Biochemist: The target is an ABM domain-containing protein from Pseudomonadota: MFAVTVTFTLIPGGAEAFMPLMLANARKTLADEPGCLRFDVCTDPAHPDEVFLYEIYYNREAFDRHLDAAHFQSFDAATAHLVWAKDVRTYAQVQT

The starting binder is a 65-residue minibinder: SKEEEKQRRLLAKTEARGKAFFKAFMEEVKEKGLSPEDAKKLFLERGMEAAKESAKFIKEFLASN

Where do they meet?

Structural biologist: On a mostly helical face of the target. Binder helix 1 runs past target L21, A24, S74 and A77, helix 2 lies against target I11, P12, A17 and W84, and both reach target H81. All structures and binding outcomes here are computed, not measured.

Biochemist: What does G47H do in helix 2?

Structural biologist: It scores far below the starting design, our baseline. G47 only grazes target I11 and H81, and with histidine no reliable binding pose emerges. There is probably too little room for a ring.

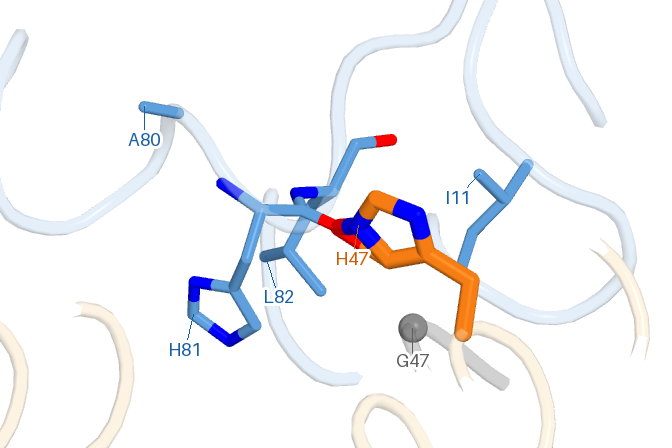
G47H near target I11, H81 and L82, with the old side chain gray, the new one orange and target residues blue. Throughout, dashed lines are the polar contacts of just the one model drawn; the description keeps to bonds found in a majority of the models.

Biochemist: And L10K/L11H in helix 1?

Structural biologist: The predicted effect is strongly negative. Both leucines rest on target L21, and L11 also meets A24 and F75. With the replacements, the binder's placement becomes uncertain. Polar groups likely suit this greasy patch poorly, though the two edits can't be separated.

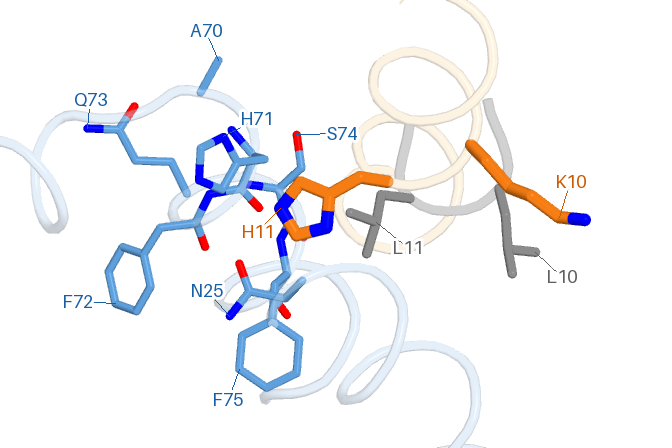
L10K/L11H laid onto the earlier pose, near target N25, H71 and F75.

Biochemist: How does F22E/A55I fare?

Structural biologist: About level with the baseline. E22 gives up the phenylalanine's packing on target A80 and H81, while I55 meets target E16 and A17 as alanine does. New contacts elsewhere, including binder K40 on target W84, may compensate.

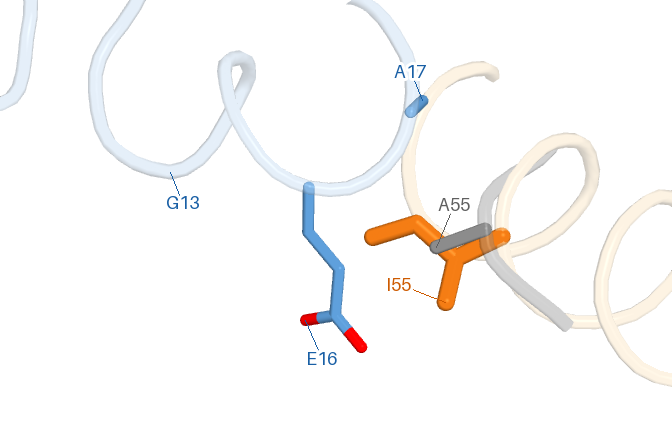
A55I beside target G13, E16 and A17.

Biochemist: What about M48F?

Structural biologist: It is expected to reduce affinity. Either side chain lies against target P12, so the contacts don't explain it. Flexible methionine may fit that loop more easily than a rigid ring.

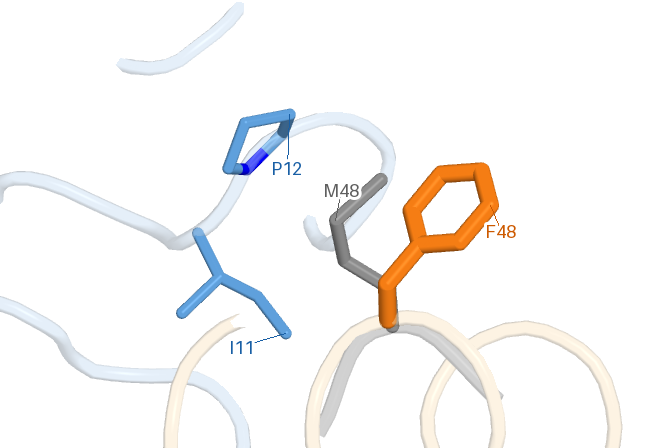
M48F beside target I11 and P12.

Biochemist: And S54D?

Structural biologist: Predicted binding is much stronger, and this becomes the baseline. Serine and aspartate both hydrogen-bond to target H81, but a carboxylate is plausibly the better partner, especially if the histidine is partly protonated. Binder K40 also gains target W84, while L11 shifts from target L21 and A24 toward S74.

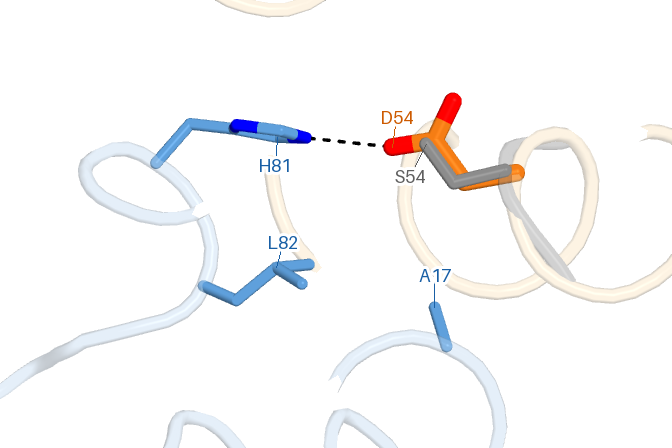
S54D with target A17, H81 and L82.

Biochemist: What happens with K40E?

Structural biologist: It is predicted to destabilize the complex greatly. Glutamate still touches target W84, but an aromatic face generally prefers lysine's positive charge, which may matter here. Binder E15 also loses its hydrogen bond to target S74, and a new salt bridge from binder E4 to target K28 doesn't rescue the design.

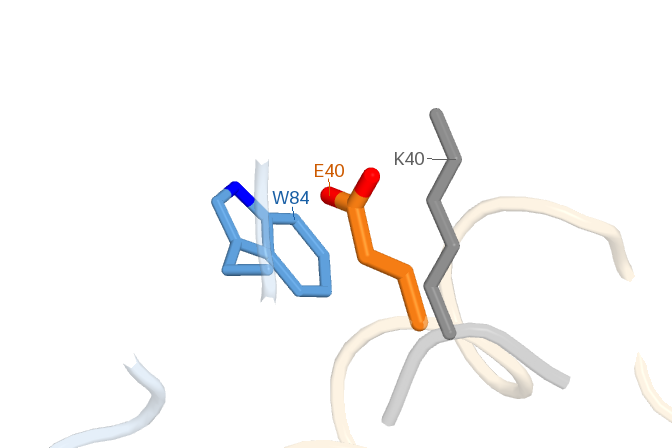
K40E beside target W84.

Biochemist: And K19E, in helix 1?

Structural biologist: That scores far below the baseline. K19 merely brushes target A77, and E19 has no consistent partner. So small a contact change doesn't account for the drop.

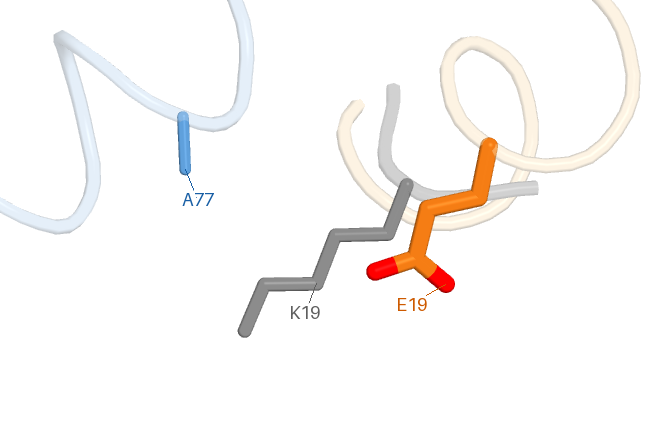
K19E near target A77.

Biochemist: How about Q7R/D54I?

Structural biologist: Predicted binding is much weaker. I54 trades the hydrogen bond to target H81 for packing on A17. R7 reaches further than glutamine, lying on target A24 and R27, but brings two positive charges together. Either edit could be responsible.

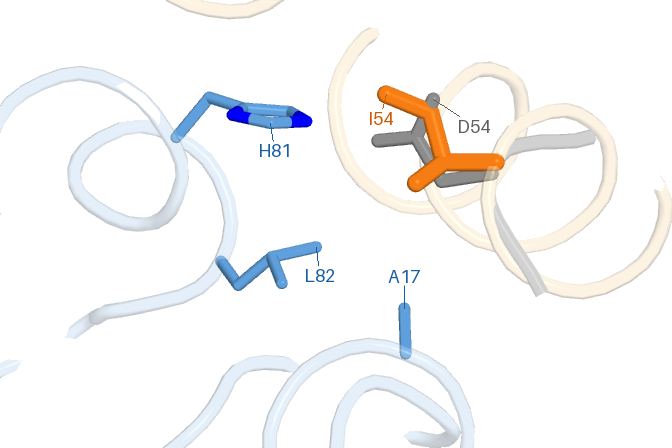
D54I with target A17, H81 and L82.

Biochemist: What does E15L/A51M do?

Structural biologist: Its predicted effect is strongly negative. In the baseline, E15 hydrogen-bonds to target S74, and A51 lightly touches target I11, G13, G14, A17 and L82. The variant has no dependable pose. Methionine may overfill that hollow, but the lost polar group could matter too.

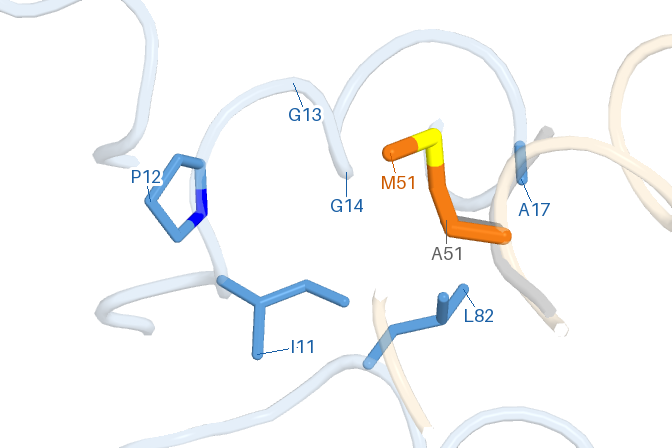
A51M among target I11, G13, G14, A17 and L82.

Biochemist: And G18D?

Structural biologist: It is expected to reduce affinity sharply. Glycine just skims target A77, A78 and H81. Aspartate presses on all three, hydrogen-bonding to H81 and the backbone of A80 and H81. Crowding and the cost of burying a charge probably outweigh those bonds.

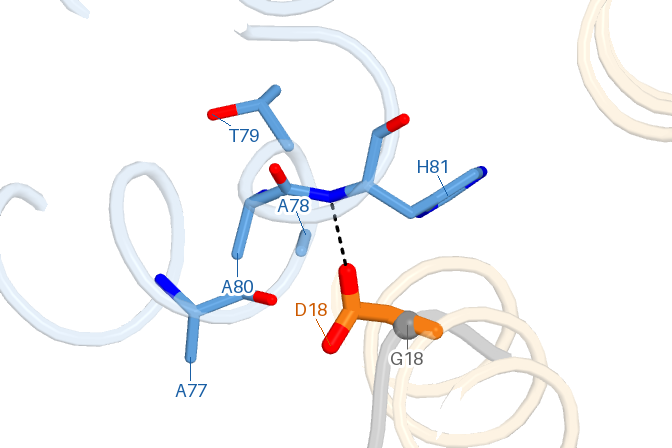
G18D against target A77, A78, A80 and H81.

Biochemist: What about E15L alone?

Structural biologist: The design scores far below the baseline. Leucine packs against target A77 and A78 but cannot hydrogen-bond to S74, which suggests that bond is valuable. This edit suffices for a large drop, though unlike E15L/A51M it keeps a defined pose.

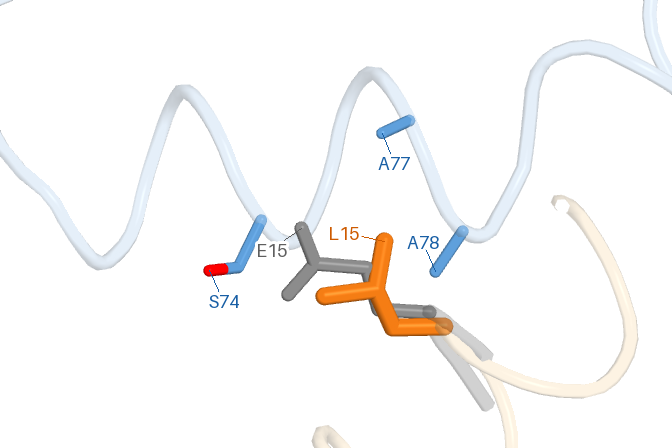
E15L with target S74, A77 and A78.

Biochemist: And E4N, near the start of helix 1?

Structural biologist: It is predicted to stabilize the complex and is carried forward. E4 has no lasting partner in the baseline, whereas N4 hydrogen-bonds to target K28 and D32. A neutral amide can both donate and accept, which likely suits this oppositely charged pair. Binder Q7 also settles against target A24, R27 and K28.

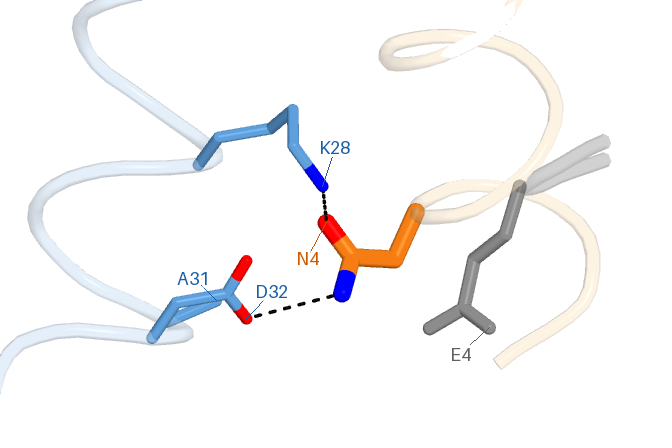
E4N with target K28, A31 and D32.

Biochemist: What does N4S do there?

Structural biologist: Predicted binding is essentially unchanged. Serine keeps the bond to target K28 and drops the one to D32, so the latter seems dispensable. N4 stays.

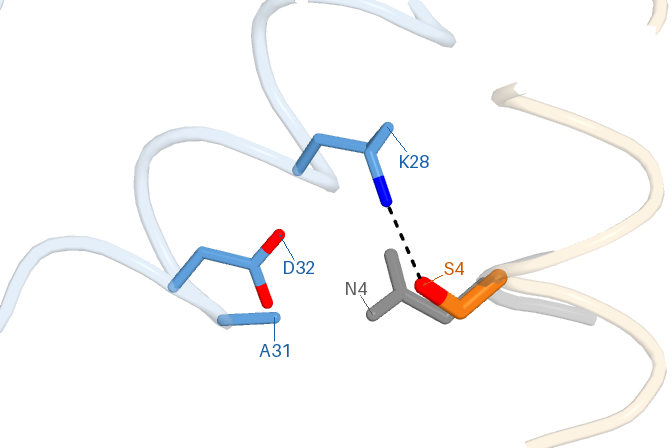
N4S with target K28, A31 and D32.

Biochemist: How does A50G/A51L fare?

Structural biologist: It is predicted to destabilize the complex severely. A50 grazes target H81, A51 sits by target G13, G14, A17 and L82, and the variant finds no convincing pose. Bulk at 51 is again suspect, but glycine can also loosen a helix.

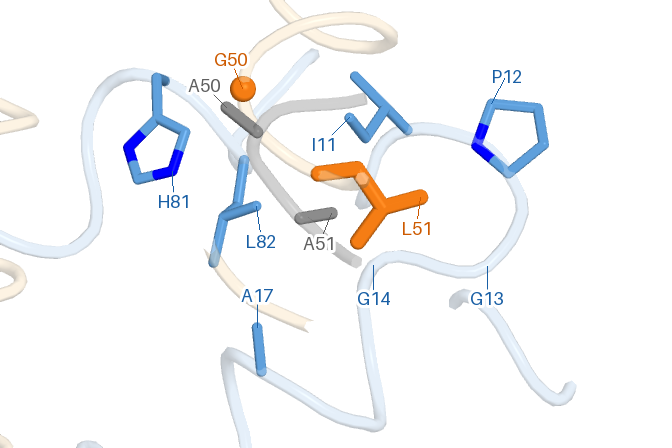
A50G/A51L near target G14, A17, H81 and L82.

Biochemist: And Q7E?

Structural biologist: The predicted effect is neutral, so Q7 remains. Glutamate keeps contact with target A24 and forms a salt bridge with R27. However, binder N4 loses its bonds to target K28 and D32, perhaps cancelling the gain.

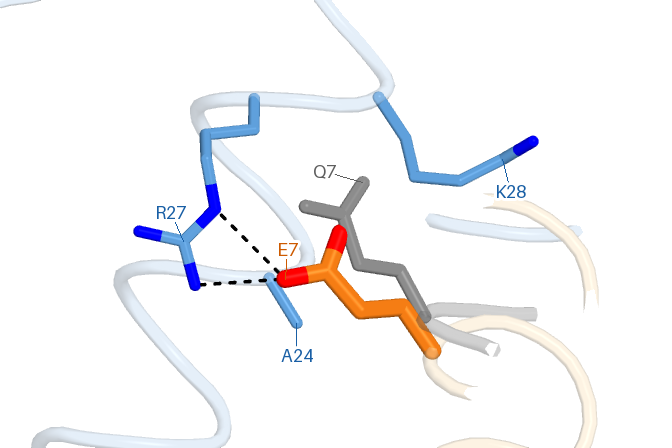
Q7E with target A24, R27 and K28.

Biochemist: What about F43N?

Structural biologist: It scores about the same as the baseline and isn't kept. The ring lies on target H81 and W84, while asparagine makes no persistent contact. That packing apparently contributes little.

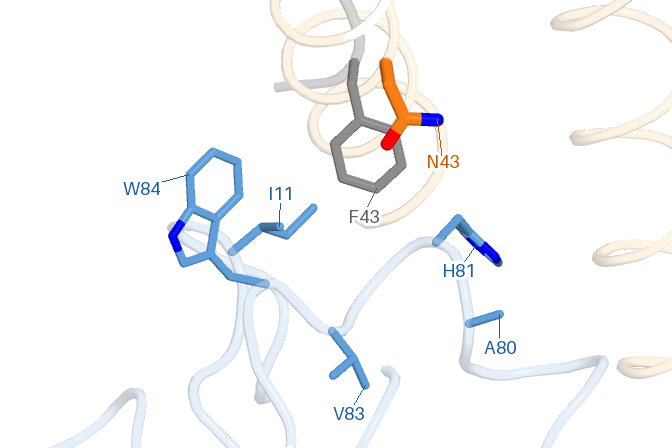
F43N near target H81, V83 and W84.

Biochemist: And Q7D/F43I?

Structural biologist: This pair is expected to enhance affinity and becomes the baseline. D7 retains packing on target A24 and K28 and forms a salt bridge with R27, as binder E3 now does too. I43 loses the ring's contacts with target H81 and W84. The shorter acid may pair with R27 without disturbing binder N4, but neither edit appears alone, so the credit stays shared.

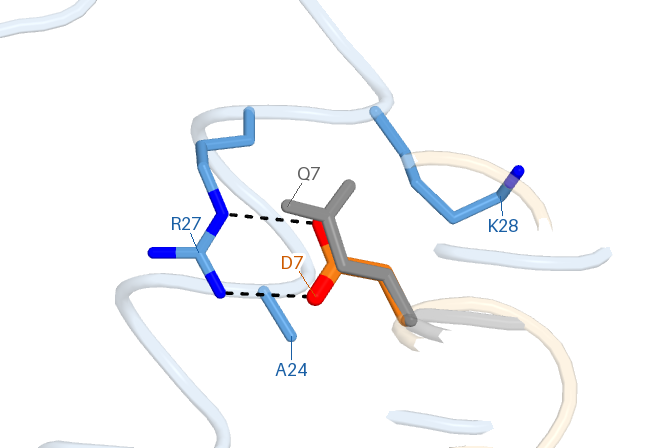
Q7D with target A24, R27 and K28.

Biochemist: What does F22L do?

Structural biologist: Predicted binding hardly changes, and F22 stays. Leucine loses the packing on target A80 and H81. Together with F22E/A55I, this suggests the ring is optional.

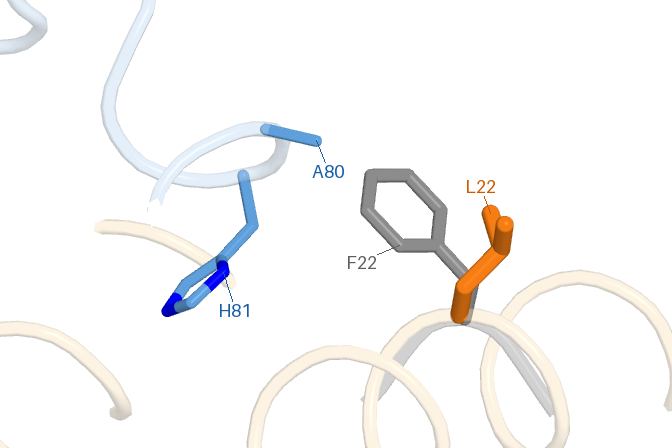
F22L near target A80 and H81.

Biochemist: And E3R?

Structural biologist: It scores level with the baseline and isn't adopted. The salt bridge to target R27 gives way to arginine lying against arginine, and binder K59 loses its bridge to target E16. Neither bridge looks essential, perhaps because water screens charges at the interface's edge.

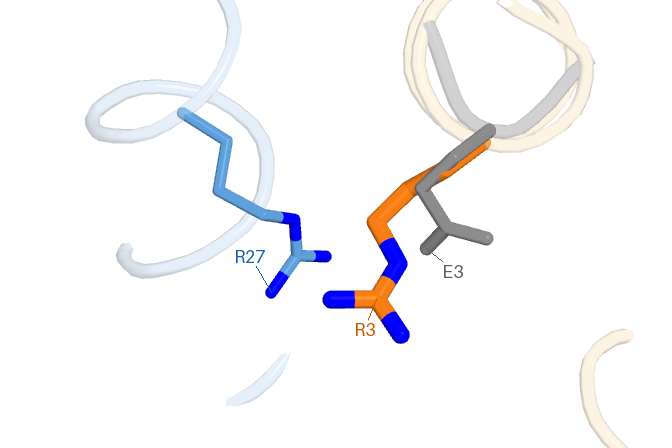
E3R beside target R27.

Biochemist: Which design is best overall?

Structural biologist: E4N/Q7D/F43I/S54D, which scores far above the start and has a confidently predicted interface: SKENEKDRRLLAKTEARGKAFFKAFMEEVKEKGLSPEDAKKLILERGMEAAKEDAKFIKEFLASN

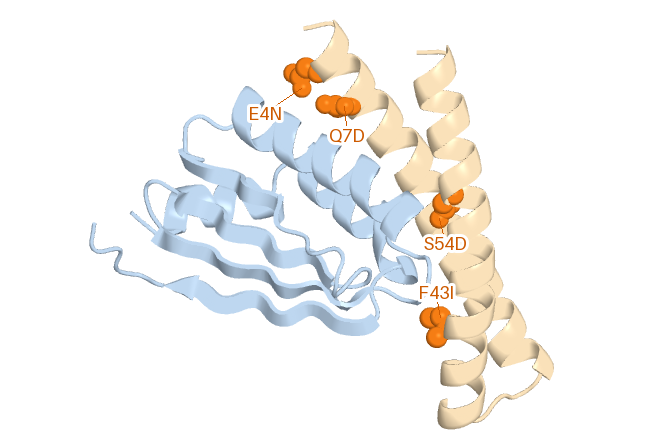
The final complex, with the target pale blue, the binder pale orange and the side chains that differ from the start as orange spheres.

Biochemist: So what does this target want from a binder?

Structural biologist: The predictions favor well-placed polar groups around a hydrophobic core. The clearest are aspartate at binder position 54 for target H81, and glutamate at 15 for target S74. Binder L10, L11 and I58 cover the patch around target L21, methionine is preferred to phenylalanine at 48 against target P12, and K40 and L44 meet target W84.

Near the binder's N-terminus, they favor asparagine or serine at 4 for target K28, and aspartate at 7 for target R27, the latter supported only alongside I43. Positions 3, 22 and 43 look tolerant.

They disfavor glutamate in place of K19 or K40, and polar replacements for the L10 and L11 pair. They also favor keeping G18, G47 and probably A51 small: where the helices approach the target closely, a larger side chain can be costly even when it adds contacts.